How can a helical minibinder cover exposed aromatic rings while also satisfying the charged side chains and backbone groups around them? That is the problem posed by this site on kinase-associated protein B from Bacillales, where strands and loops present a tryptophan and a phenylalanine among lysines and aspartates.

The target sequence is: MIQTGTMVTALYKTGKYIGQVVNIKNDKALVEVHAVLKHPDQGDLHQYKQSDVGFFHQRKALAFQEKTWAPLSTVSAYEGEVPLYDHSLQTALTALEDVLKQRGDEWSARSLMCLESLKKEYVSLR

The starting binder is: QPFLDIKALLRRLRRNYFRYRRFYSRQDAYRRVEREFRRALRRYRRRARRQNPNFTEDDEDDLLSQEQEMDDEFEEYMDGVFREDLEELRRQ

The predicted pose of the binder on its target:
């Protein structure tokens, strides 16, 4: 049963996070982010993985303690260990990079360029 | 509660996108329009707080929900603008 105080996984714009439910309203949960499980995909999320579509979006992971509303249907109770945020972000970045390198198409190459730019932003915000 | 005419804002941002396209790439034009959108959201947030002298944490949560809905609408609208831009280039 998901209620205020529950530790959960939540999805937001292709990213996946561990966080704590801090409010519930209208079949949505407000989740405070504690860790990143999956870094968001780069590029246009509505035009399947193609590099030649209009704008290739750069998408940051949600920050530590950032809040996001997520539908309760996409939220699941989480009972595992919660990693340190910075370690979780680096792990999620590496995992996405590995998937993109294995895929090897033009979309993946552009996505990797976005991630390199994001790494600089993540470091400069510390 | 403060008012933001989201449809009027999006139409203005579309106009600005195509004006920027005269000088900038699609990605650079989008980034400029996105900055204008975020400024409009910041103004909306500030006004919402000032107009409610008893602004609570629940009001902050509702405001975030409204902002996330406007973010989604902006992205969807601009995806349409990108398709329009690409179709015009194809005809040339």
């Amino acid at each position: 049963m998901i209620q205020t105080g529950t530790m959960v996984t939540a999805l937001y714009k292709t990213g996946k996070y561990i966080g704590q439910v801090v409010n519930i309203k209208n079949d949505k949960a407000l989740v405070e982010v504690h860790a990143v499980l999956k870094h968001p995909d780069q590029g246009d999320l509505h035009q399947y993985k193609q590099s030649d579509v209009g704008f290739f979006h750069q998408r940051k992971a949600l920050a530590f303690q950032e809040k996001t509303w997520a539908p309760l249907s996409t939220v699941s109770a989480y009972e595992g260990e919660v990693p340190l945020y910075d370690h979780s972000l680096q792990t999620a970045l590496t995992a996405l990079e590995d998937v993109l390198k294995q895929r090897g198409d033009e979309w993946s190459a552009r996505s990797l360029m976005c991630l390199e730019s994001l790494k600089k932003e993540y470091v400069s915000l510390r | 509660q403060p008012f933001l005419d989201i449809k009027a804002l999006l139409r203005r941002l579309r106009r600005n996108y195509f004006r920027y396209r005269r000088f900038y790439s699609r990605q650079d034009a989008y980034r400029r329009v996105e900055r204008e959108f975020r400024r409009a959201l910041r103004r909306y947030r500030r006004r919402a707080r000032r107009q409610n002298p008893n602004f609570t944490e629940d009001d902050e949560d509702d405001l975030l929900s409204q902002e996330q809905e406007m973010d989604d609408e902006f992205e969807e609208y601009m995806d349409g603008v990108f398709r329009e831009d690409l179709e015009e280039l194809r005809r040339q």

All structures and binding outcomes here come from computation, and none has been measured. Each variant is made from the working design, meaning the best so far, and compared with it.

Does Phe3→Tyr, together with Ser65→Met and Glu84→Ala, make the binder hold more tightly or more loosely? Ser65 in helix 3 rests against the target's Trp69, while Phe3 in a loop and Glu84 in helix 3 have no lasting target contact.

More tightly, by prediction, and this becomes the working design. Met65 also lies against Trp69, the other two positions stay out of contact, and binder Glu57 gains a salt bridge to target Lys67. Methionine may cover the ring better, but no single mutation can be credited.

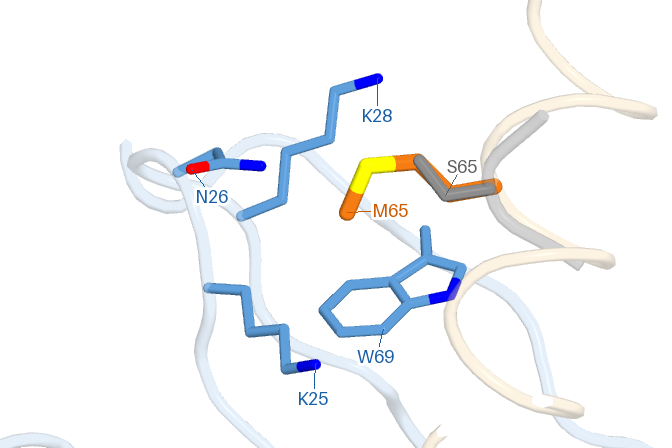
Ser65→Met is shown with the old side chain gray, the new one orange, and target residues including Lys28 and Trp69 blue. Here and below, any dashes link polar atoms that lie close in one sampled model; the text goes by what most predictions agree on, which may be fewer bonds.

Following Gln27→Thr, at a helix 2 position touching the target's Phe55, how does the binder compare?

It is predicted to bind better, and the mutation is kept. Thr27 still touches Phe55. Binder Asp79 now meets target His57 and binder Arg83 pairs with target Asp44, though the Glu57 bridge disappears. A shorter side chain may let the binder settle against this loop.

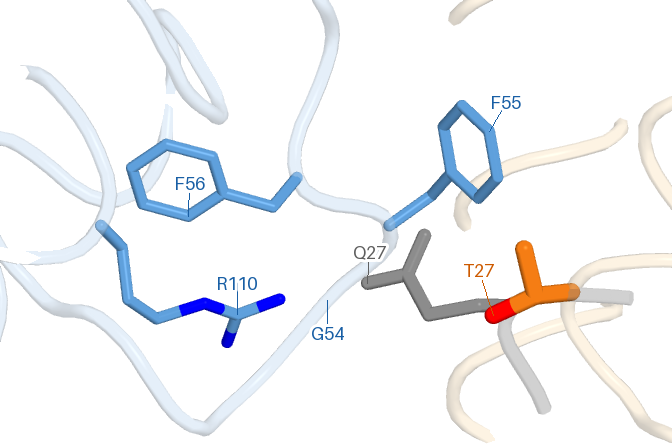
Gln27→Thr is shown with target Gly54, Phe55 and Phe56.

What happens to affinity with Leu64→His, which replaces a helix 3 leucine lying against the target's Lys67 and Trp69?

Predicted affinity falls, so leucine stays. Histidine keeps both contacts and adds hydrogen bonds to Trp69 and the Lys67 backbone. Salt bridges form elsewhere, while that of binder Arg83 is lost. The contacts do not clearly explain the decline.

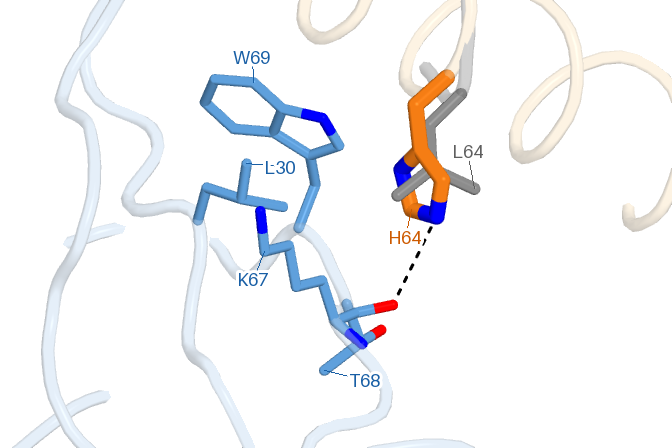
Leu64→His is shown with target Leu30, Lys67 and Trp69.

Is it true that Glu69→Pro weakens binding, given that this helix 3 glutamate only grazes the target's Lys28?

True: predicted binding is far weaker, and the variant is dropped. No reliable bound arrangement emerges. Proline lacks the amide hydrogen that a helix uses, so it probably distorts the helix carrying most of the interface.

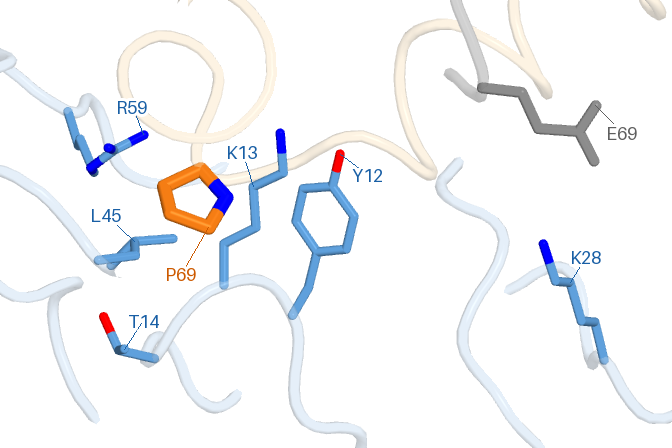
Glu69→Pro is overlaid on the working design's pose, near target Tyr12, Lys13 and Lys28.

Is Tyr30→Lys bad news for binding? This helix 2 tyrosine nestles against the target's Phe55 and His57.

Yes, the prediction is very bad news, and tyrosine stays. Lysine reaches Phe55 but not His57, and binder Arg83 loses its bridge. New links from binder Arg26 and Arg90 do not compensate. A flexible, charged chain seems a poor substitute for a broad ring.

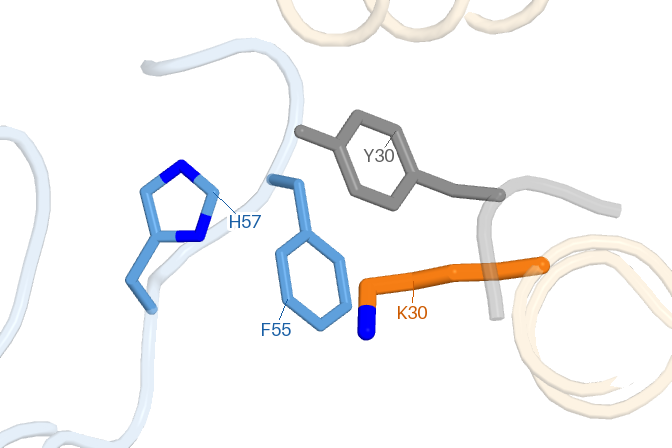
Tyr30→Lys is shown beside target Phe55 and His57.

Does Leu64→Trp, enlarging the side chain that meets target Lys67 and Trp69, give better affinity?

No, modelled affinity is far poorer, and the variant is set aside. The new tryptophan touches Trp69 and hydrogen-bonds to the Lys67 backbone, but loses leucine's snug contact with Lys67. Its bulk may fit badly against the strand.

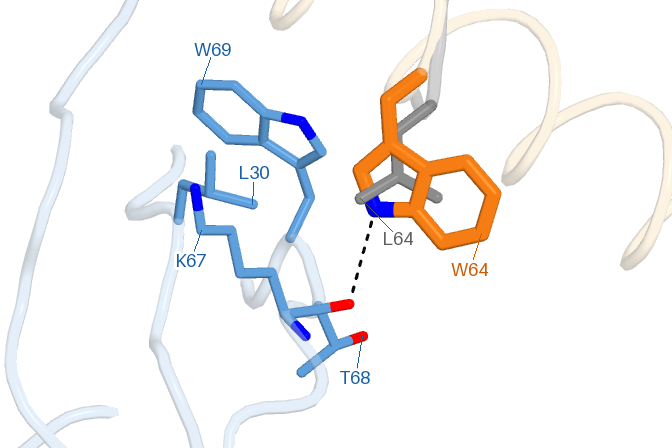
Leu64→Trp is shown with target Lys67, Thr68 and Trp69.

Does Tyr30→Asn, putting a small amide where the ring meets target Phe55 and His57, tighten or loosen binding?

It loosens predicted binding, so tyrosine again remains. Like lysine, asparagine keeps Phe55 and loses His57. Since a neutral replacement also suffers, the missing ring probably matters apart from any effect of charge.

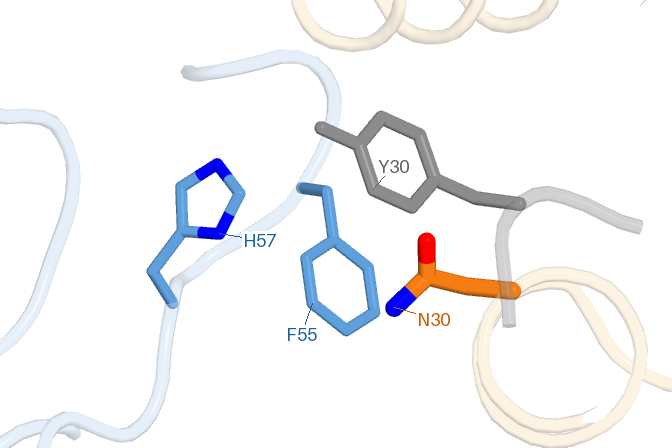
Tyr30→Asn is shown beside target Phe55 and His57.

How does the binder compare after Tyr30→Thr, Phe82→Met and Arg83→Phe together? Tyr30 touches target Phe55 and His57; in helix 3, Phe82 covers target Gly54 and Phe55, and Arg83 pairs with target Asp44.

It is expected to bind far worse, and none of these is kept. Thr30 misses His57, Met82 retains both neighbours, and Phe83 trades the salt bridge for a faint brush with Gly54. The loss at position 30 echoes earlier variants, but the blame cannot be apportioned.

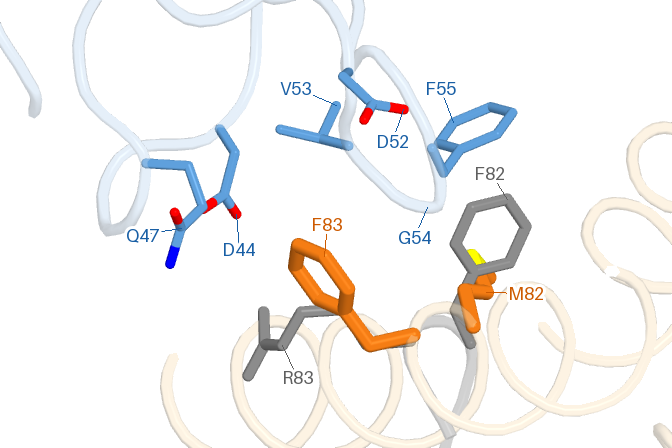
Phe82→Met and Arg83→Phe are shown with target Asp44, Gly54 and Phe55.

How does affinity change with Thr27→Lys, where threonine sits against target Phe55?

Predicted affinity falls sharply, so threonine stays. Lysine finds no stable partner, and binder Asp79 and Arg83 lose the contacts gained when threonine arrived. A long, charged side chain likely unsettles the fit along this loop.

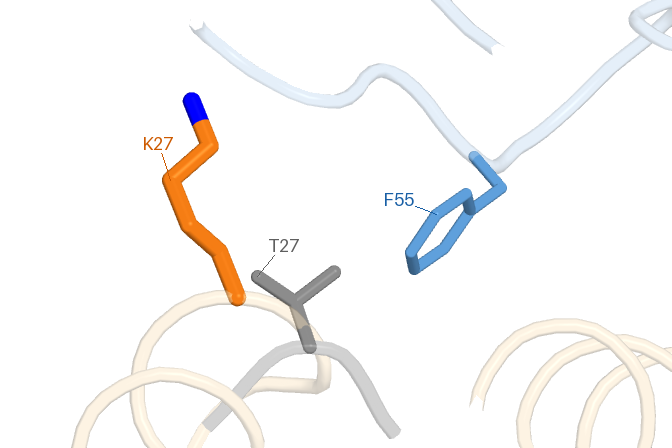
Thr27→Lys is shown with target Phe55.

True or false: does Arg83→Val, replacing the partner of target Asp44, make a weaker binder?

True, it is computed to be weaker, and arginine is retained. Valine makes no persistent contact, and binder Asp79 no longer rests on target His57. A short hydrocarbon presumably has little to offer this polar patch.

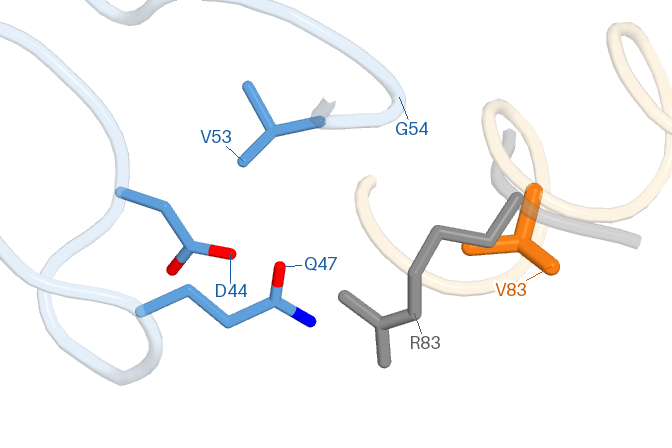
Arg83→Val is shown with target Asp44, Gln47 and Gly54.

Is Asp61→Ile bad news? This helix 3 aspartate hydrogen-bonds to target Asn23, touches target Leu30 and Trp69, and makes a backbone hydrogen bond to Trp69.

Yes, predicted binding is much worse, and aspartate stays. Isoleucine keeps the Trp69 interactions but merely touches Asn23. Binder Asp58 loses its bonds to target Asn23 and Lys25, and binder Leu64 leaves target Lys67. Aspartate appears to hold a small polar network in place.

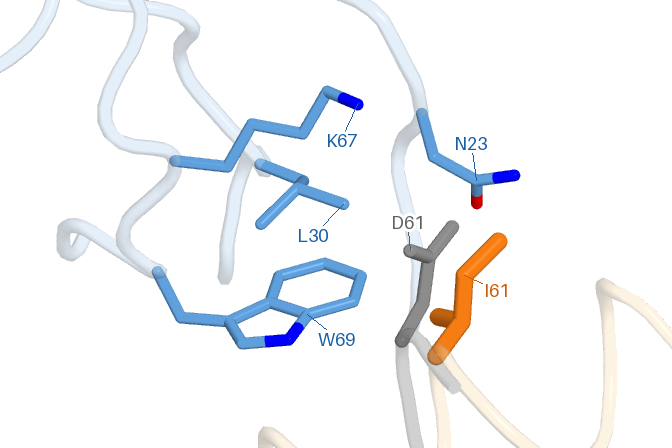
Asp61→Ile is shown with target Asn23, Leu30 and Trp69.

Does Thr27→Ile, at the contact with target Phe55, give better affinity than the working design has?

No, predicted affinity is poorer, and threonine remains. Isoleucine still meets Phe55, and binder Arg90 gains a bridge to target Asp52. Both side chains branch near the backbone, so threonine's advantage may be its smaller size or its hydroxyl.

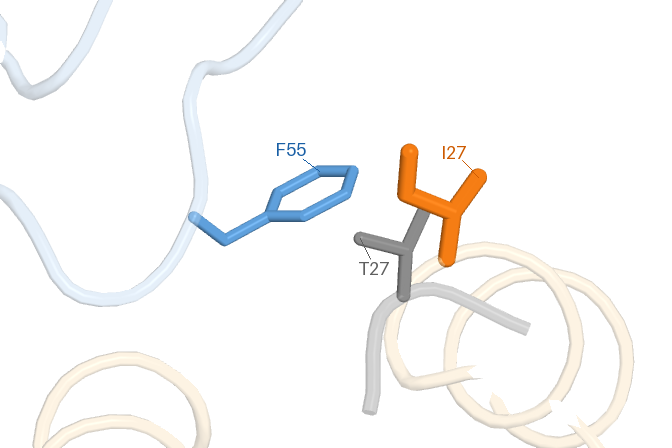
Thr27→Ile is shown with target Phe55.

Does Phe82→Ala, removing the ring that lies over target Gly54 and Phe55, make binding tighter or looser?

Tighter, in the prediction, and alanine joins the working design. It touches only Gly54, but binder Arg26 now hydrogen-bonds to that glycine's backbone, while binder Leu86 and Asp62 settle against target Asp52 and Lys25, respectively. Removing bulk plausibly lets other residues approach.

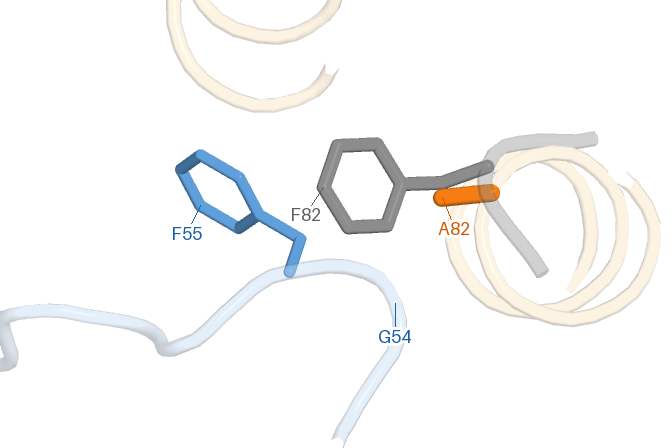
Phe82→Ala is shown with target Gly54 and Phe55.

Following Thr27→Gln, Met65→Ser and Leu86→Gln, how does binding compare? Thr27 touches target Phe55, Met65 meets target Trp69, and Leu86 in helix 3 leans on target Asp52 and Val53.

It is modelled as worse, and the variant is discarded. Ser65 still touches Trp69. Gln27 keeps Phe55 and hydrogen-bonds to the target backbone at Gly54 and Phe56, while Gln86 bonds to Asp52 and Gly54. These bonds may not repay the cost of displacing water, but with two reversions included, the effect of Gln86 is unknown.

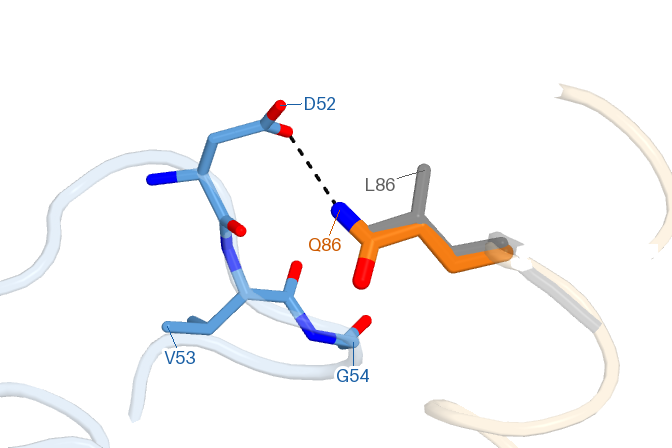
Leu86→Gln is shown with target Asp52, Val53 and Gly54.

What does Leu64→His do to affinity now that the binder carries Ala82, with leucine still against target Lys67 and Trp69?

Predicted affinity holds about steady, and leucine is kept. Histidine touches Trp69 and bonds to the Lys67 backbone, while binder Glu69 and Glu76 gain contacts with target Lys28 and His46. The same mutation was unfavorable earlier, so its cost may depend on the rest of the interface.

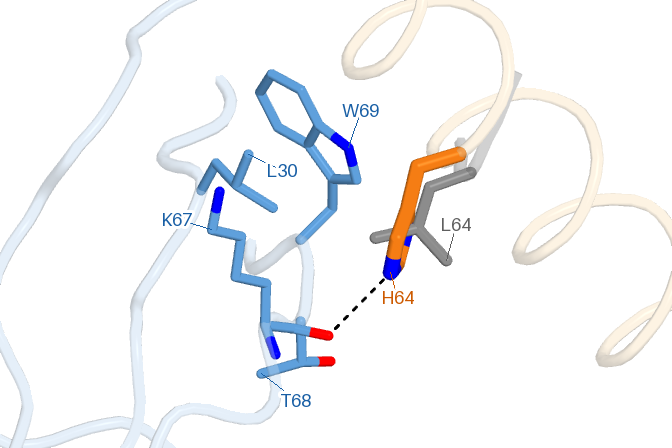
Leu64→His is shown with target Lys67, Thr68 and Trp69.

Is Arg83→Asn bad news, when the arginine now only skims target Asp44, Gln47 and Gly54?

Neither good nor bad: expected binding is about equal, and the working design stands. Asparagine hydrogen-bonds to Asp44, Gln47 and the Gly54 backbone, perhaps merely replacing bonds that water would make.

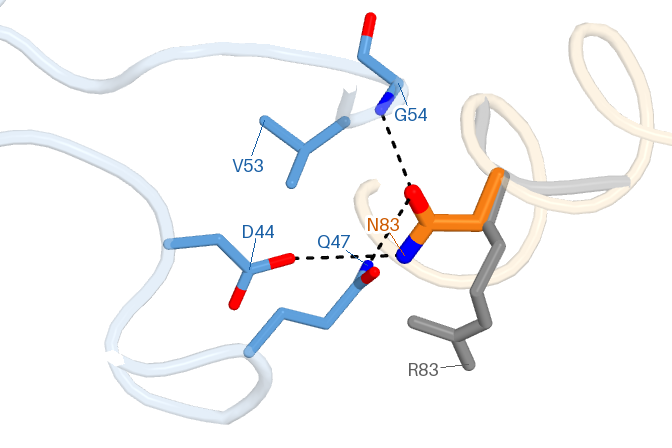
Arg83→Asn is shown with target Asp44, Gln47 and Gly54.

The best design overall carries Phe3→Tyr, Gln27→Thr, Ser65→Met, Phe82→Ala and Glu84→Ala. It is predicted to bind far better than the starting binder, with a confidently modelled interface.

Its sequence is: QPYLDIKALLRRLRRNYFRYRRFYSRTDAYRRVEREFRRALRRYRRRARRQNPNFTEDDEDDLLMQEQEMDDEFEEYMDGVARADLEELRRQ

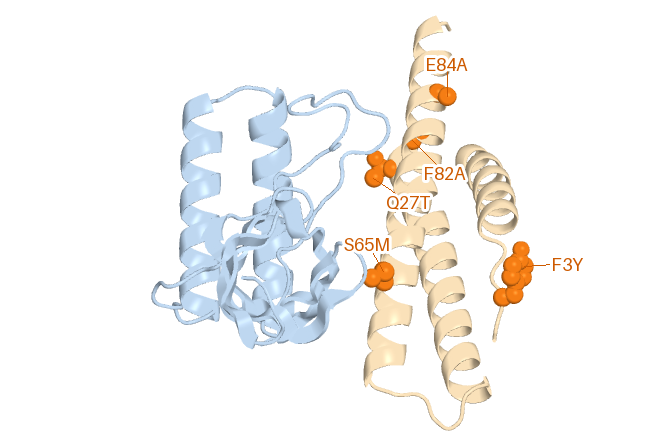
The final complex is shown with the target pale blue, the binder pale orange, and side chains that differ from the start as orange spheres.

What, then, does this target want from a binder? Along the strands, the predictions favor an unbroken helix 3, with Asp58 and Asp61 bonding to target Asn23 and moderately sized nonpolar residues, Leu64 and possibly Met65, against target Trp69. Binder Asp62, Asp72 and Glu75 pair with the target's positive charges, though these positions are untested.

At the loop bearing target Phe55, the predictions favor a tyrosine ring at binder position 30, a compact threonine at 27, a small alanine at 82 and a polar residue at 83. They disfavor proline within helix 3, tryptophan at 64, isoleucine at 61 and lysine at 27 or 30. Extra hydrogen bonds alone do not promise better predicted binding; the fit of each side chain appears to count for more.